Mutating a Minibinder Against a Head Completion/Stabilization Protein

The target is a head completion/stabilization protein: MFSGQDFNQSVIIINNDGFWPDLNLSEFQIDRAMSPNINDRLLRDAIVSAVVEINLTLEQYKNKQVANGITSAENCGVISVEGVSSTVIIYKKAVFARAKADLIGEFVSIASRDDKIGESQKEMRATLLAESTREIRKLLGLRRCGVALI

The starting minibinder has this sequence: PKILGMKVDVKEEDGKKRLTHIIYVDSDVFSVSDILFILDLADDPLLRFQADSVNVIIRTESGKEFTFLYDGNLIVVDKDNPLAELIIEAAASR

The two are predicted to dock like this:
């Protein structure tokens, strides 16, 4: 039997495209410590938006895997932890970080008129966007960059 | 330094999408980890807008400005840019 407060869980699954993992709203809420007061529809919509953007960015990567006979992100990773591929873990981190960053952007834009509160939230948003992009670059193998002095 | 804000402007000419990404910071003093963070921030609009390059402009509260061009693979920076040495070190450690 579930307690009402401790089990105010969302059983909302965001179905993906069959290659990338489906996403669980309650996993997002736990992993990113999302306030229980945020409307589930806002959370879901943020995840869907992040998935669409990230899947477009990863489209060429996915097509290469599929062409090589790999039909699921679960089968892409070299390392797995408790049966979960590192590719799936990295993808979920990127999606959840971007979804949270986008929600912070909406909150700052609509609600806050206090510059100091806005400054703290802008820094958090920047950190989450950087995290999402760093995780995506790991998947794409794009860690290094060169420098040209002019 | 702390990130105070960011702006992204998009310009498309001759089929090339070029961004200007302004990053506002509260200090003139940078570490290698600050440059790594700024590169991660610059990567975001490159991916989101599927852009060919981004002109990264770091603006400090004291009014200083530091600029480099970045396309996700190569950073182009003036040798006289005060951050050039840090940028070289950050790129090597990435």
């Amino acid at each position: 039997m579930f307690s009402g407060q401790d089990f105010n869980q969302s059983v909302i699954i965001i179905n993906n495209d069959g290659f990338w993992p489906d996403l669980n709203l309650s996993e997002f809420q736990i992993d990113r410590a999302m306030s229980p007061n945020i409307n589930d529809r806002l959370l879901r919509d943020a995840i869907v938006s992040a998935v669409v953007e990230i899947n477009l960015t990863l489209e060429q990567y996915k097509n290469k895997q599929v062409a090589n006979g790999i039909t699921s992100a679960e089968n892409c990773g070299v390392i797995s932890v408790e049966g979960v591929s590192s590719t799936v873990i990295i993808y979920k981190k990127a999606v959840f970080a971007r979804a949270k960053a986008d929600l912070i952007g909406e909150f700052v834009s609509i609600a806050s008129r206090d510059d100091k509160i806005g400054e703290s939230q802008k820094e958090m948003r920047a950190t989450l966007l950087a995290e999402s992009t760093r995780e995506i670059r790991k998947l794409l193998g794009l860690r290094r960059c060169g420098v040209a002095l002019i | 330094p702390k990130i105070l804000g960011m702006k992204v402007d998009v310009k498309e000419e001759d089929g090339k999408k070029r961004l200007t990404h302004i990053i506002y910071v509260d200090s003139d003093v940078f570490s290698v980890s600050d440059i790594l963070f700024i590169l991660d921030l610059a990567d975001d609009p490159l991916l989101r807008f599927q852009a060919d390059s981004v002109n990264v402009i770091i603006r400090t509260e004291s009014g200083k400005e530091f600029t480099f061009l970045y396309d996700g693979n190569l950073i182009v920076v003036d040798k006289d840019n005060p951050l050039a040495e840090l940028i070289i070190e950050a790129a090597a450690s990435r």

Every structure and every effect on binding described here is a computer prediction, with nothing measured in the laboratory.

1. The first round makes A91->I in the binder's third helix, where alanine rests against target C145. The result is a large predicted loss, and the starting design remains the template. No reliable bound arrangement emerges, possibly because a branched side chain needs more room than this site offers.

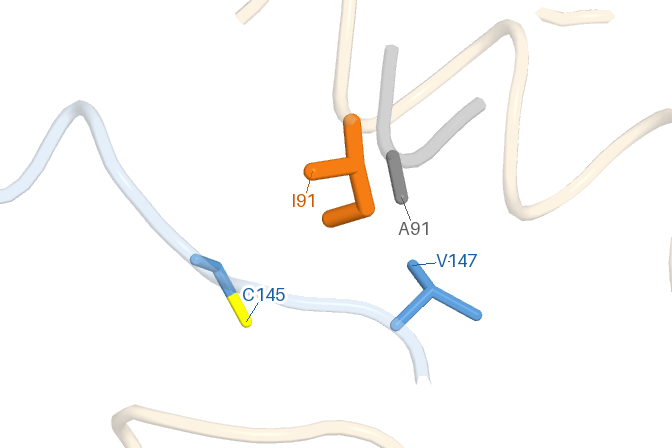
A91->I beside target C145 and V147, with the old side chain in gray, the new one in orange and target residues in blue. These views use one predicted model apiece and draw its polar contacts as dashes; the description keeps to bonds found in a majority of the models.

2. D40->E lengthens an acid in the binder's first helix that touches target A130 and forms a salt bridge with R134. A loss is predicted, and the template stands. The binder's placement becomes uncertain. Since the charge is preserved, the shorter reach of aspartate probably matters.

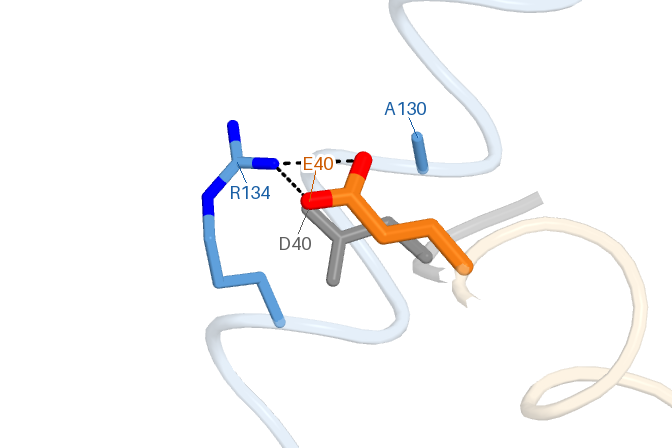
D40->E with target A130 and R134.

3. In the binder's fifth strand, D78->Y replaces a residue that only grazes target I150. This brings a large predicted loss and is dropped. The complex cannot be modelled with confidence, and so faint an original contact does not explain why.

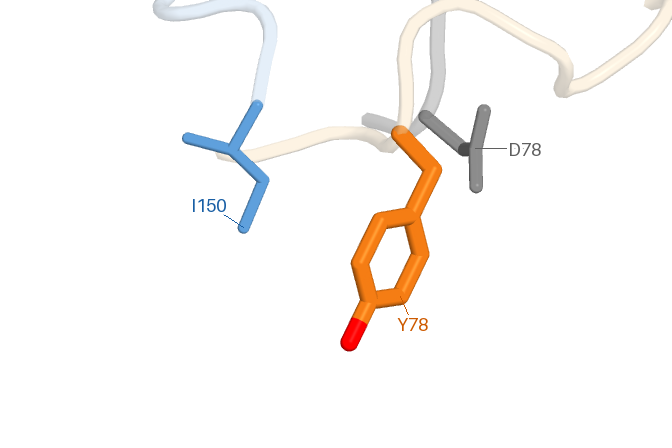
D78->Y next to target I150.

4. L41->E/D43->E alters the binder's first helix, where leucine meets target A126 and aspartate lies against target T133 while pairing with R137. The mutations give a large predicted loss, and neither is kept. No dependable pose results. Burying a charge in place of leucine could be costly, as could lengthening the acid, but the two effects cannot be separated.

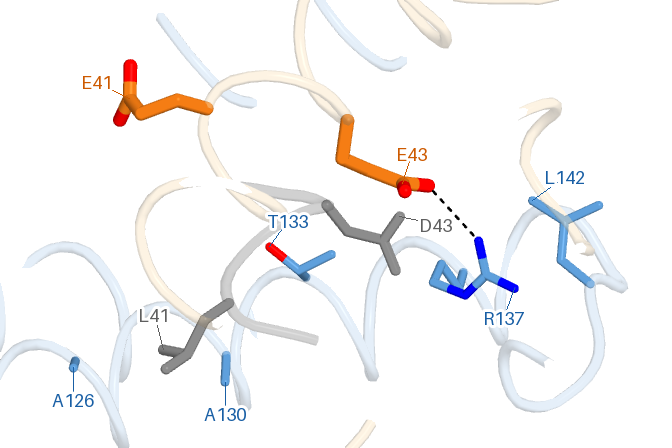
L41->E/D43->E among target A126, A130, T133, R137 and L142.

5. L46->I changes a residue in the binder's second helix that has no lasting contact with the target. A predicted gain makes this variant the template. Isoleucine makes no lasting contact either, and binder L74 loses touch with target A148, so the contacts leave the gain unexplained.

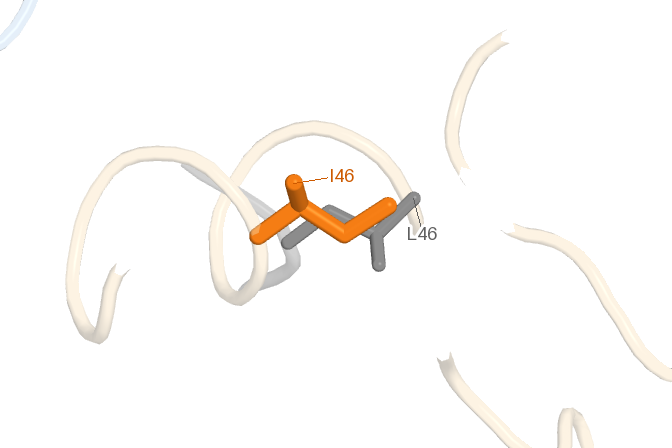
L46->I, with no target residue near enough to draw.

6. M6->L/R94->N replaces a methionine in the binder's first strand, which touches target A126, and the terminal arginine, which lies against the similarly charged target R137. The predicted loss is large, and the template is retained. Binder L6 still meets target A126, while N94 brushes target R144 and C145. Binder P45 also takes over from L47 against target T57 and I136. This round alone cannot assign the loss to either mutation.

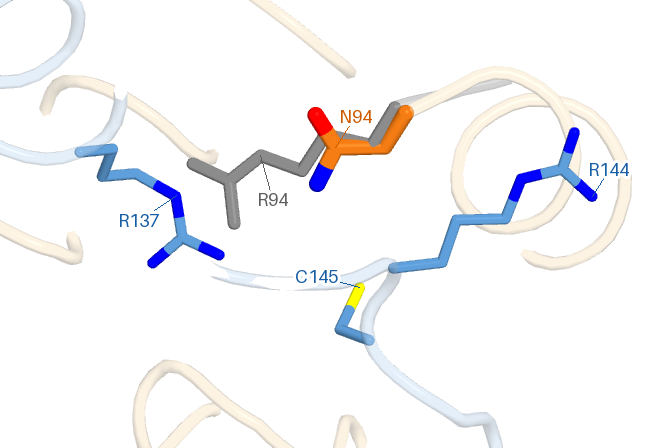
R94->N, one of the paired mutations, with target R137, R144 and C145.

7. R94->N is now made alone, again removing the binder's positive charge beside target R137. Predicted binding is essentially unchanged, and the template keeps R94. Target R144 now touches binder N94 and forms salt bridges with D40 and D43, but binder N73 loses its backbone hydrogen bond to target G146, so the changes may cancel. The comparison implicates M6->L in the previous loss, at least alongside N94. Flexible methionine may fit against target A126 better than branched leucine.

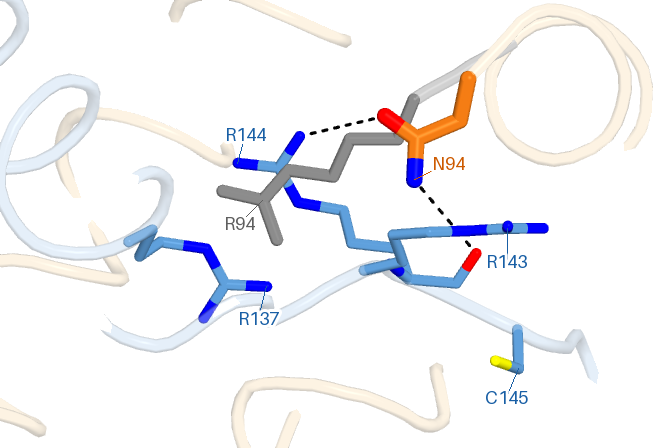
R94->N with target R137, R143, R144 and C145.

8. A84->M enlarges a residue in the binder's third helix that scarcely reaches target L149. The prediction is neutral, so alanine stays. Methionine does settle against L149, but the added hydrophobic contact may only repay the cost of ordering a flexible side chain.

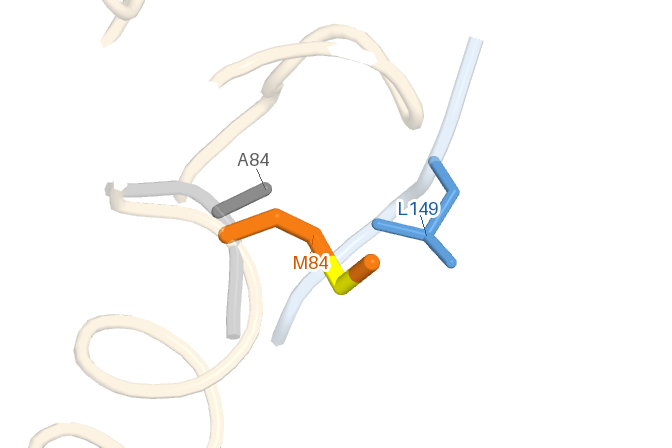
A84->M beside target L149.

9. Y24->L/L41->P changes a tyrosine in the binder's second strand, with no stable target contact, and the leucine lying against target A126 and A130. A large predicted loss rules out the pair. The binder has no well-defined placement. Proline lacks a backbone amide hydrogen and may distort the first helix, although removing tyrosine could also disturb the fold.

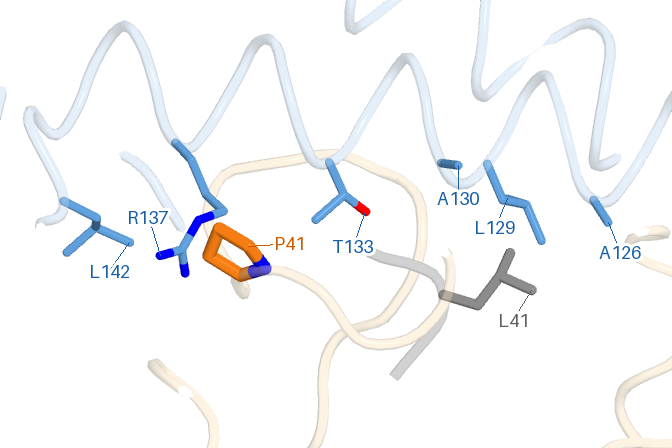
L41->P, with the variant overlaid on the earlier design's pose, near target A126, L129, A130, T133, R137 and L142.

10. D40->Y/A92->E comes next. Binder D40 touches target A130, pairs with R134 and has a backbone hydrogen bond to T133, while binder A92, in the third helix, skims target R144. The outcome is a predicted loss, and both mutations are discarded. The binder shifts: Y40 hydrogen-bonds to target R98 and touches L129, while binder I3, M6 and F37 all leave target A126. Binder E92 still only skims R144. Trading a salt bridge for a bulky ring plausibly drives the shift, though neither mutation is tested alone.

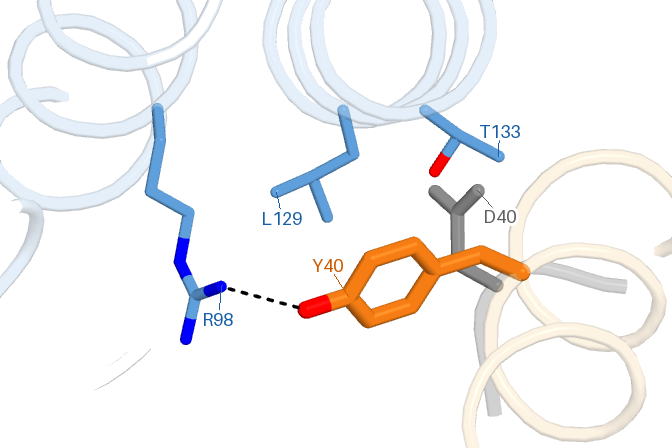
D40->Y, with the old binder overlaid on the new pose, near target R98, L129 and T133.

11. A91->W returns to the binder alanine that contacts target C145. It produces a large predicted loss and is rejected. As with isoleucine, no trustworthy complex is found. Two differently shaped hydrophobic replacements faring alike suggests that size is the constraint.

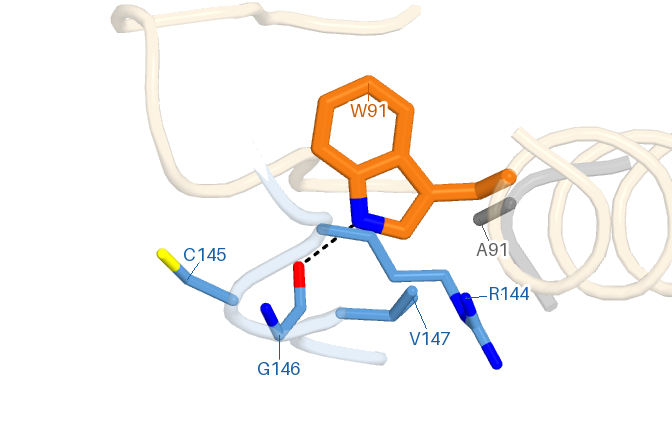
A91->W with target R144, C145, G146 and V147.

12. V76->Y puts an aromatic ring in the binder's fifth strand, where valine sits against target I150. The template keeps valine after a large predicted loss. Tyrosine contacts target A148 instead, and binder L74 loses its contact with target V147. The ring probably upsets the close fit between the paired binder and target strands.

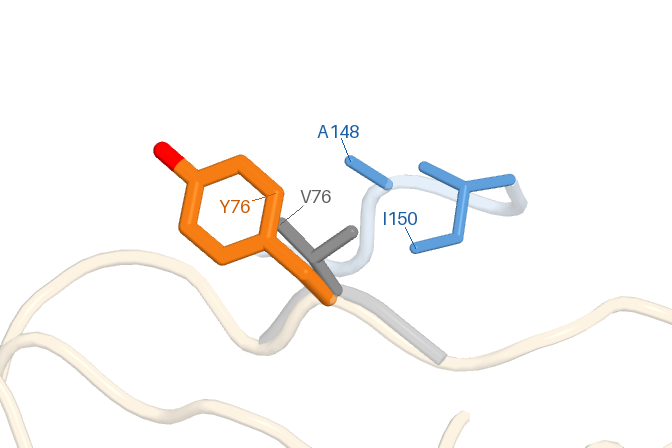
V76->Y with target A148 and I150.

13. On the same binder strand, L74->S substitutes a small polar residue for the leucine covering target G146 and V147. A predicted loss follows, leaving the template as it is. Serine makes only glancing contact with target C145 and G146, so lost hydrophobic packing is the likely cause.

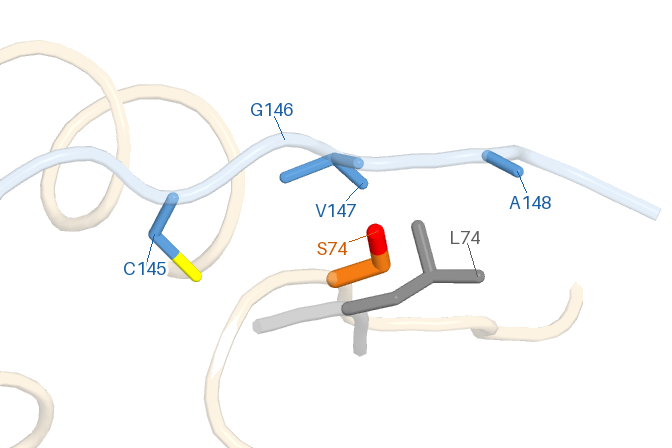
L74->S across from target C145, G146, V147 and A148.

14. L74->F places a larger hydrophobic group where the same leucine meets target G146 and V147. Here the predicted loss is large, and leucine stays. The variant finds no convincing pose. Taken with serine, this suggests that the site needs a nonpolar side chain but cannot accommodate a rigid ring.

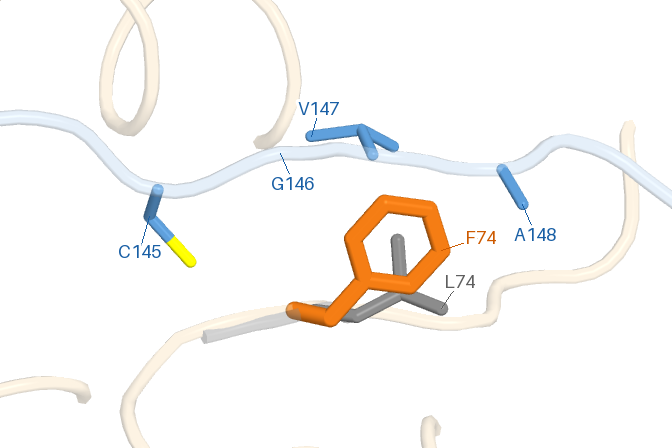
L74->F across from target C145, G146, V147 and A148.

15. G5->D adds an acid to the binder's first strand, where glycine lies just within reach of target K122. It yields a predicted gain and joins I46 in the template. Aspartate rests against K122 and forms a salt bridge with it, while binder D44 picks up contact with target T133. The new charge pair probably accounts for the gain, since it uses a target lysine that glycine hardly engages.

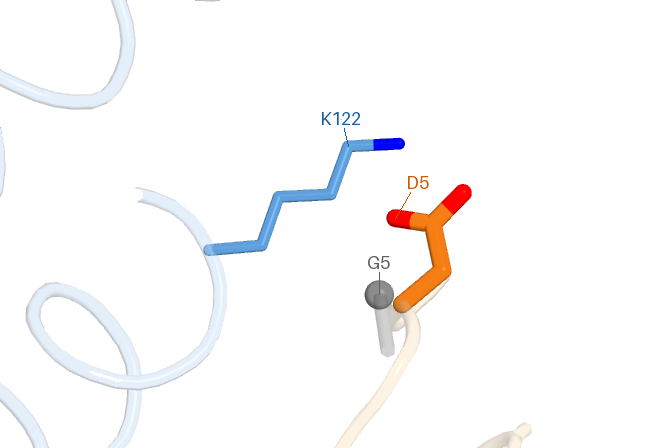
G5->D beside target K122.

16. R18->V/F49->R changes residues in the binder's second strand and second helix, neither in regular contact with the target. A gain is predicted, and both enter the template. Binder V18 remains out of contact, but R49 forms a salt bridge with target E53 and hydrogen-bonds to the E53 backbone and to T57. Nearby, binder P45 replaces L47 against target T57, and binder I46 reaches target E53 and R98. Arginine's long reach and charged tip offer a plausible explanation, but its contribution is not isolated from that of V18.

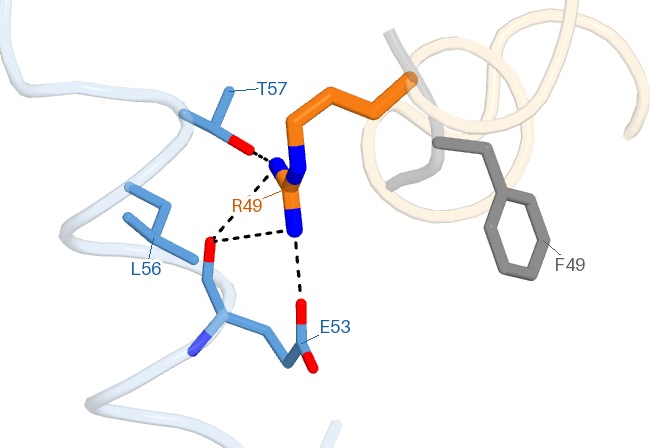
F49->R with target E53, L56 and T57.

The best design carries G5->D/R18->V/L46->I/F49->R and shows a large predicted gain over the start, with a confidently modelled interface. Its sequence is: PKILDMKVDVKEEDGKKVLTHIIYVDSDVFSVSDILFILDLADDPILRRQADSVNVIIRTESGKEFTFLYDGNLIVVDKDNPLAELIIEAAASR

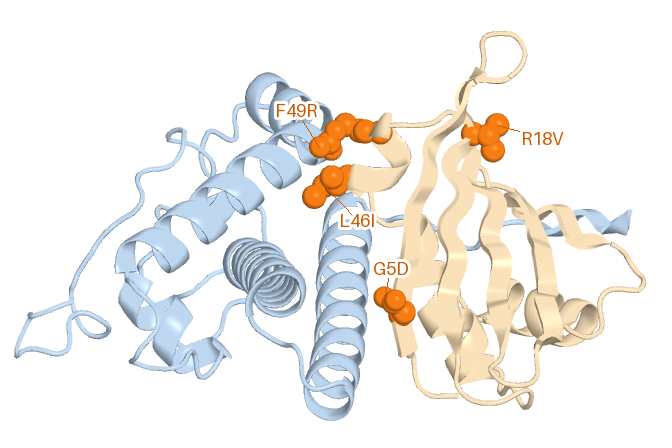
The final complex, with the target in pale blue, the binder in pale orange and side chains that differ from the start as orange spheres.

The predictions favor a binder that pairs with the target's terminal strand, using the backbones of N73, I75, V77 and K79 to hydrogen-bond with target G146, A148 and I150. Nearby binder side chains fare best when nonpolar and closely sized: leucine at 74, valine at 76 and a small alanine at 91 against target C145. Along the target helix bearing A126 and A130, the favored design keeps hydrophobic I3, M6, F37 and L41.

Around these patches, the predictions favor complementary charges. Binder aspartates at 5, 40, 43 and 44 meet target K122, R134, R137 and R98, respectively, while binder R49, introduced together with V18, joins I46 against target E53. The predictions disfavor extra bulk at binder position 91, aromatic rings at 74, 76 or 78, serine at 74 and even a conservative lengthening of D40. Replacing M6 or L41 also looks risky, although that evidence comes from paired mutations.